The binder covers a largely helical surface of a bacterial DUF1844 domain-containing protein. Two target helices present leucines, a tyrosine and several small polar side chains, while an adjoining loop adds a valine and a proline. Acidic residues lie around the margins.

Target sequence: MSKKGDGFTMEEEGKQKLSTREAMPKIDFSSFILSLYSSGLVQLGKVEEPSTGKKSVNLDLAQHSIDMIAMLEEKTCGNLTSDEENLLKTLLSELRLAYVEARA

The starting design is a helical minibinder of 73 residues: SAAERKAKHVLEILLLLGDGGLNPEFLSRLLMRHFGLTPYEFAEIVEAFARRSDDPEIVRRMRRAARKIVAEQ

Predicted complex (target, then binder):
């Protein structure tokens, strides 16, 4: 749903505008993509699963994690701060490299 | 323990990302916020990072970021 448009679902009578949710935690894009990156590292066996201490490799899940981050790069184009953009590009590049290494 | 595994995980991420072009203060605050670390806990992880990094300049920048964050407390 988008950037500022009314977009996708017909919002017809101008209701569903931004609801102010004063008590809700702020959404943190950088933390979200870090979660995807961390999951990808675990799925590539680059780091241990934090809750169990085990390593495993699941290339299909790792590819899915990479695809999600790549999709987010496309969908957020032009809407990120410099720090967010640099983080996203770095995480995606590192994860793609780790994927290639895990396939070898 | 879970706390030790968390600290190890953060250290592993820092070793993978800390040598790059990311702003050290930004990375530090992100990791602290994401993993729920106190500035003291994060500073300890930075010292572990320093023992494992080959790059004195990167270590200096990460330490500077950690010290700045601790001083704000």

None of these binders has been made or assayed, so all structures and binding effects are computed predictions.

The binder's first helix lies against target residues Y37, S38 and L41 and the target loop bearing V47 and P50. The binder loop that follows meets target N86, L87 and T90, and the second helix covers target S30, S31 and L34. Each variant is compared with the baseline, the best design so far, which at first is the starting design.

The first change is L30M, in the binder's second helix, where leucine rests against target S30, S31, L34 and L87. The predicted verdict is an impaired binder. Methionine still reaches S30, L34 and L87 but loses S31. Both side chains are hydrophobic, so the likely difference is shape: a flexible, unbranched chain may fill this space less snugly than a branched one. L30 stays.

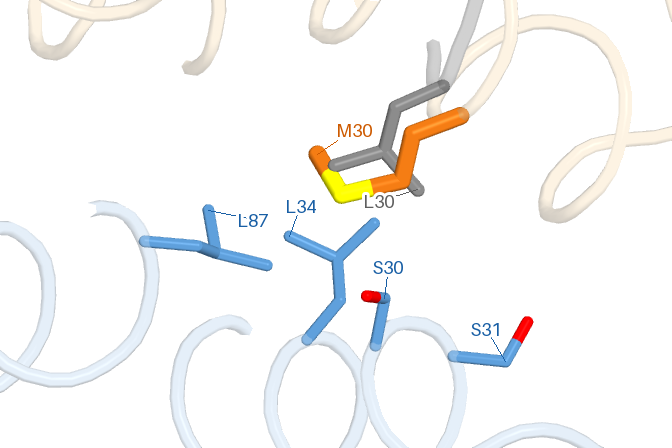
L30M beside target S30, S31, L34 and L87, with the old side chain gray, the new one orange and target residues blue. These views use one predicted model apiece and draw its polar contacts as dashes; the discussion ignores those that don't recur across predictions.

I13L alters the first helix, at an isoleucine that only grazes target Y37, S38 and L41. Computed against the baseline, the outcome is strongly negative for binding. The variant cannot be placed reliably on the target, so no contacts explain the loss. Leucine branches one carbon farther from the backbone than isoleucine, and the shifted bulk may disturb how the helix is seated. I13 is retained.

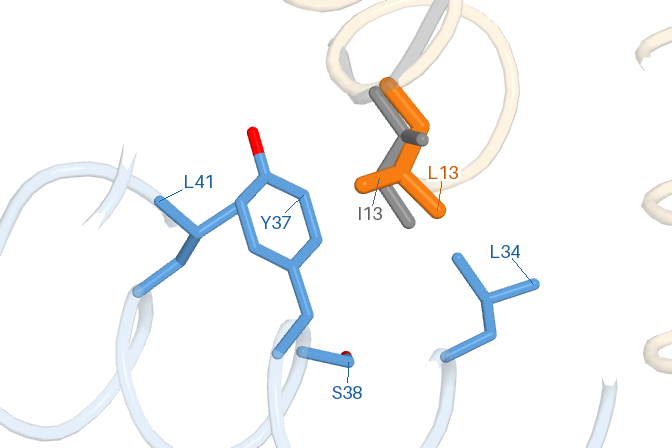
I13L, superimposed on the earlier design's pose, with target L34, Y37, S38 and L41.

H9F, also in the first helix, replaces a histidine that hydrogen bonds to target S38 and leans on V47 and P50. Following this change, the binder is predicted to bind the target more strongly. Phenylalanine keeps V47 and P50, lies against S38 and additionally reaches target V42. A larger, nonpolar ring probably suits this patch of valines and proline well enough to outweigh the lost hydrogen bond. H9F enters the baseline.

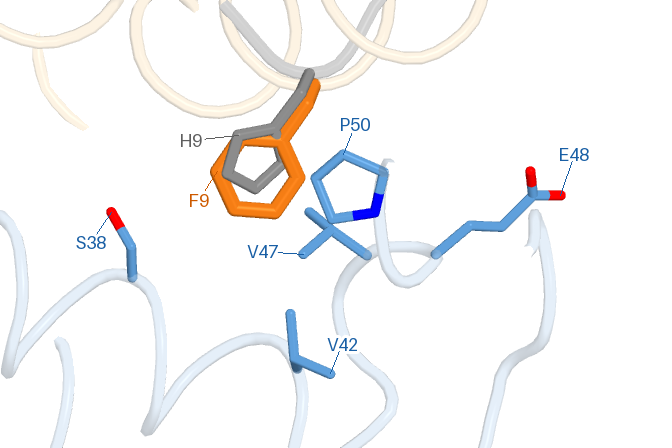
H9F among target S38, V42, V47, E48 and P50.

L22Q falls in the loop between the binder's first two helices, where leucine contacts target N86, L87 and T90. In the calculation, the change appears to compromise binding severely. No dependable bound arrangement emerges, leaving the glutamine's contacts unknown. A plausible cause is that its amide must give up water to occupy a site where leucine simply buries hydrocarbon. The baseline keeps L22.

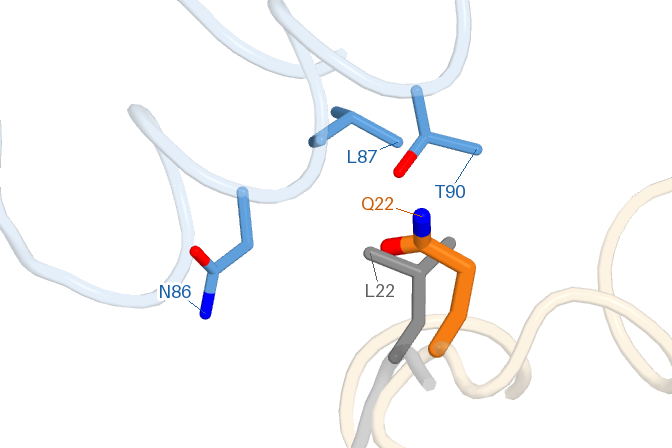
L22Q, superimposed on the earlier design's pose, with target N86, L87 and T90.

G20K adds a side chain in the same loop, where glycine makes only glancing contact with target T90. With the baseline as reference, predicted affinity increases. Lysine lies along target T90 and extends to E94. Its methylene groups probably cover surface that glycine leaves open, while its positive charge complements the glutamate, although no salt bridge is modelled. G20K is carried forward alongside H9F.

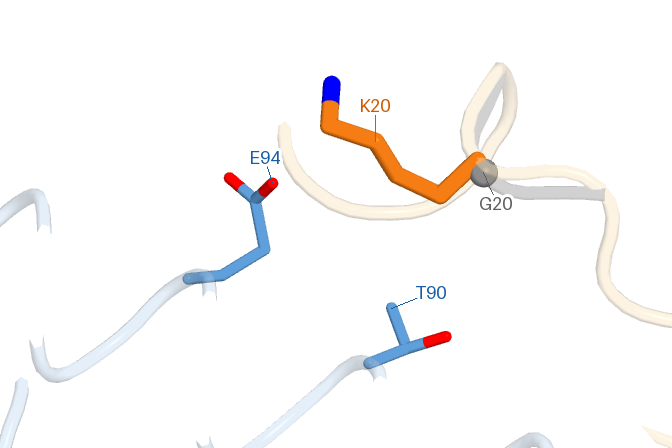
G20K with target T90 and E94.

L17I changes a first-helix leucine that touches target Y37 and L91. On evaluation, this variant is expected to bind about as strongly as the baseline. Isoleucine keeps L91 and exchanges Y37 for target T90 and E94, while binder I13 takes up contact with Y37. The packing seems to be redistributed with no net gain, and L17 remains.

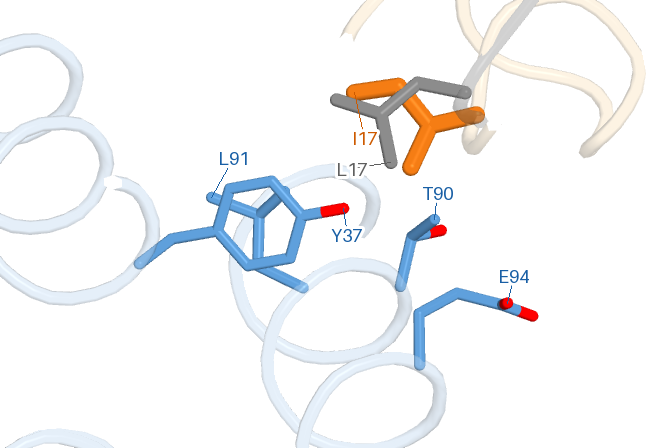
L17I with target Y37, T90, L91 and E94.

F26H replaces a second-helix phenylalanine that lies against target D83 and L87. The computed verdict is an equivalent binder. Histidine maintains contact with D83 but not L87, and binder N23 gains a hydrogen bond to D83. That polar interaction may offset the lost hydrophobic contact, or the contact may be worth little to begin with. The baseline is unchanged.

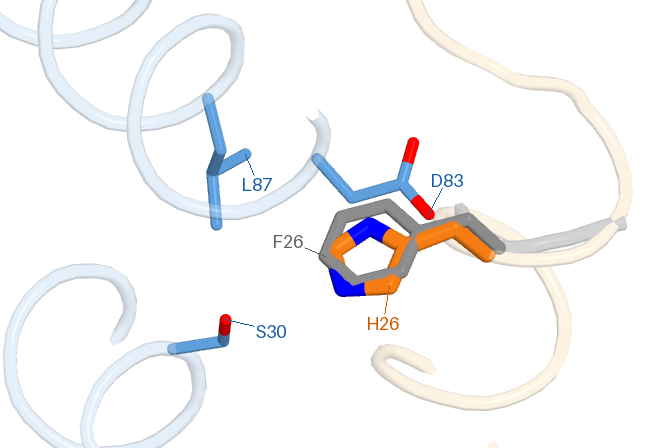
F26H with target S30, D83 and L87.

H34I lies farther along the second helix, where histidine hydrogen bonds to both the side chain and the backbone of target S31 and touches target L34 and S35. Relative to the baseline, the modelled outcome is negative for binding. Isoleucine contacts target S31 and L34, and binder L31 now also meets L34, but the hydrogen bonds and the S35 contact disappear. Unlike position 9, this site seems to depend on the polar atoms of its histidine. H34 is kept.

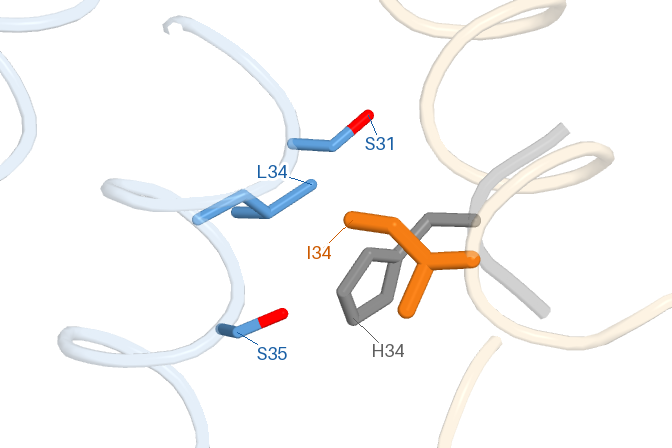
H34I with target S31, L34 and S35.

F26S puts a small hydroxyl side chain in place of the binder ring that covers target D83 and L87. After this change, the binder is predicted to hold the target about as strongly as before. Serine hydrogen bonds to D83 and leaves L87 untouched. Together with F26H, this suggests that a polar interaction with D83 can substitute for the packing of the phenyl ring. The change is not adopted.

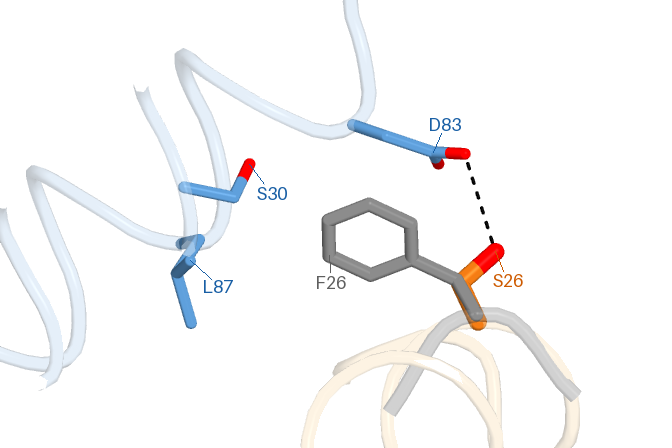
F26S with target S30, D83 and L87.

R52E reverses a charge in the binder's third helix, at an arginine with no persistent target contact. According to the prediction, the change appears to be neutral. Glutamate likewise finds no lasting partner, probably because the position is too far from the interface for its charge to matter much. R52 stays.

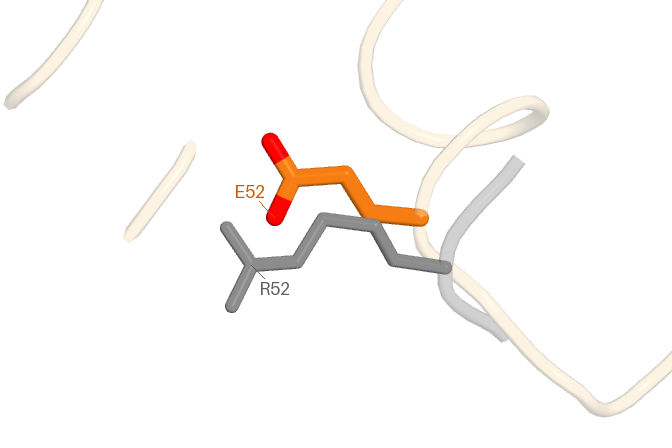
R52E, with no target residue near enough to be drawn.

N23K changes a binder loop asparagine that only brushes target D83. Computed affinity is maintained at about the baseline level. Lysine now lies against D83 and forms a salt bridge with it. Such a pair can yield little net benefit, since both charges lose some hydration and the lysine loses mobility, and that may be the case here. N23 is retained.

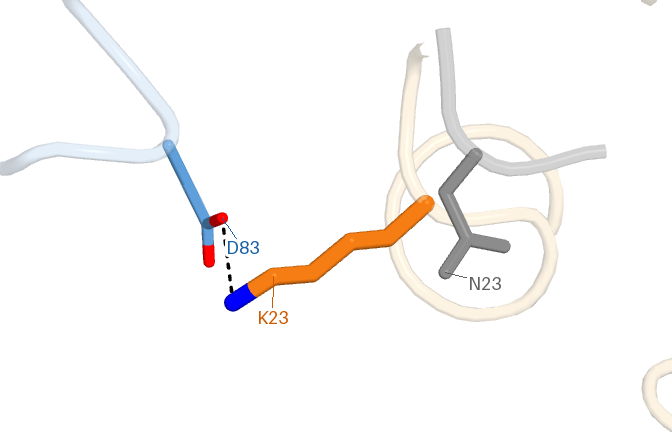
N23K with target D83.

K20N shortens and neutralizes the binder loop lysine that spans target T90 and E94. This variant is predicted to bind more weakly than the baseline. Asparagine touches T90 but falls short of E94, and binder H34 loses its hydrogen bond to the backbone of target S31. The loss of reach and charge near E94 is a likely cause, perhaps compounded by the more distant disturbance. K20 remains.

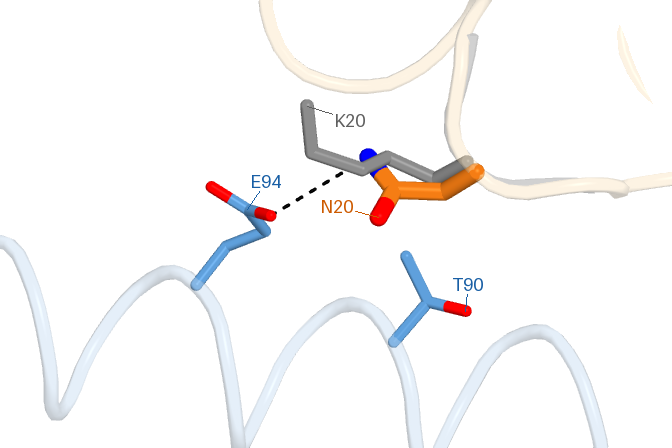
K20N with target T90 and E94.

K20M replaces the same lysine, lying along target T90 and E94, with an uncharged side chain of similar length. The modelled verdict is a greatly impaired binder. Methionine still touches both residues, so the contacts alone do not explain the result. Read with K20N, it suggests that positive charge near E94 matters and that length is no substitute. The baseline keeps its lysine.

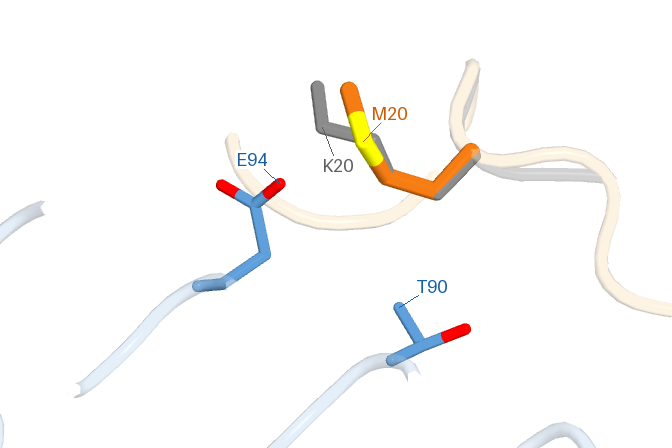
K20M with target T90 and E94.

L22N introduces a short amide at the binder loop leucine that sits against target N86, L87 and T90. Compared with the baseline, the computed outcome is negative for binding. Asparagine hydrogen bonds to N86 and to the backbone of L87. Elsewhere, the backbone of binder G21 bonds to target N86, binder K20 forms a salt bridge with target E94, and binder I13 meets target Y37. These additions apparently fail to repay the loss of leucine's hydrophobic packing, in keeping with L22Q. L22 stays.

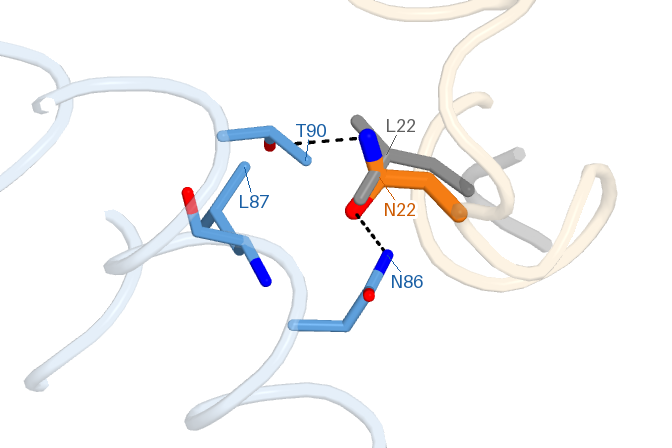
L22N with target N86, L87 and T90.

L16R places a charge on the first helix, where leucine contacts target L41. With this change, the binder is expected to bind about as strongly as before. Arginine preserves the L41 contact and forms a salt bridge with target E101, but also lies against the positively charged target K46. Binder I13 and L17 gain contacts with target Y37 and E94, respectively. Attraction and repulsion may roughly cancel, and L16 is kept.

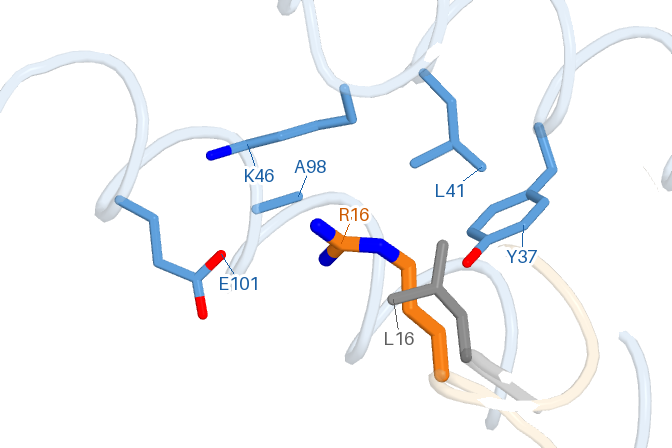
L16R with target Y37, L41, K46, A98 and E101.

L30F enlarges the second-helix leucine that nestles among target S30, S31, L34 and L87. In the model, the change appears to compromise binding severely. Phenylalanine touches the same residues, so its partners do not account for the loss. The rigid ring may crowd the site, which, taken with L30M, points to a preference for leucine's particular size and shape. The change is not carried forward.

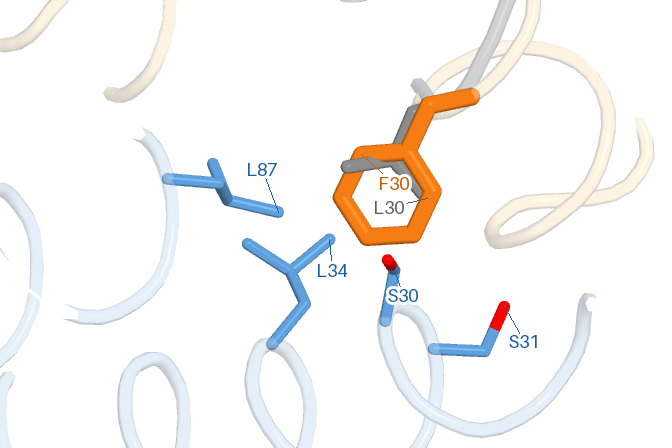
L30F with target S30, S31, L34 and L87.

The best design overall carries H9F and G20K. Its interface is modelled with confidence, and it is predicted to bind far better than the starting design.

Final sequence: SAAERKAKFVLEILLLLGDKGLNPEFLSRLLMRHFGLTPYEFAEIVEAFARRSDDPEIVRRMRRAARKIVAEQ

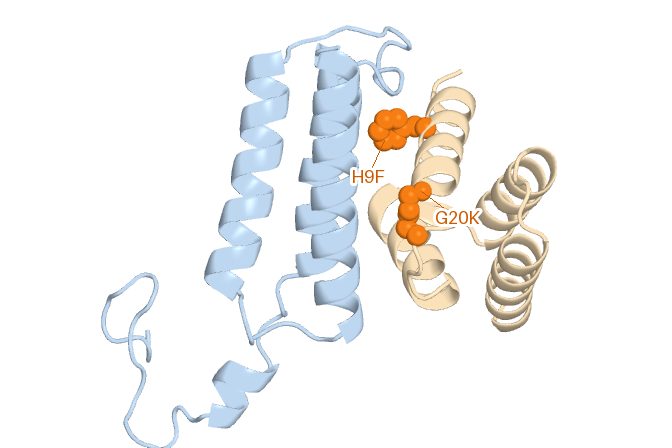
The whole final complex, with the target pale blue, the binder pale orange and the side chains introduced by H9F and G20K as orange spheres.

Against this target, the predictions favor closely fitted hydrophobic side chains supported by well-placed polar ones. On the binder, they favor phenylalanine at position 9 against target V42, V47 and P50, leucine at 22 against target N86, L87 and T90, and leucine at 30 beside target L34 and L87. Isoleucine is preferred to leucine at 13, despite its light contact. The favored polar residues are lysine at 20, near target E94, and histidine at 34, hydrogen bonded to target S31. Binder K8 and R33 form salt bridges with target E48 and D28, and binder R5 and E12 engage the target loop, although no variant tests their importance.

Binder positions 16, 17, 23, 26 and 52 tolerate the changes tried, with no predicted gain. The predictions argue against amides at 22, uncharged side chains at 20, a more flexible or bulkier residue at 30, and giving up the hydrogen bonds at 34. At these positions they favor a side chain whose shape and polarity match the local surface, even over one that brings additional contacts.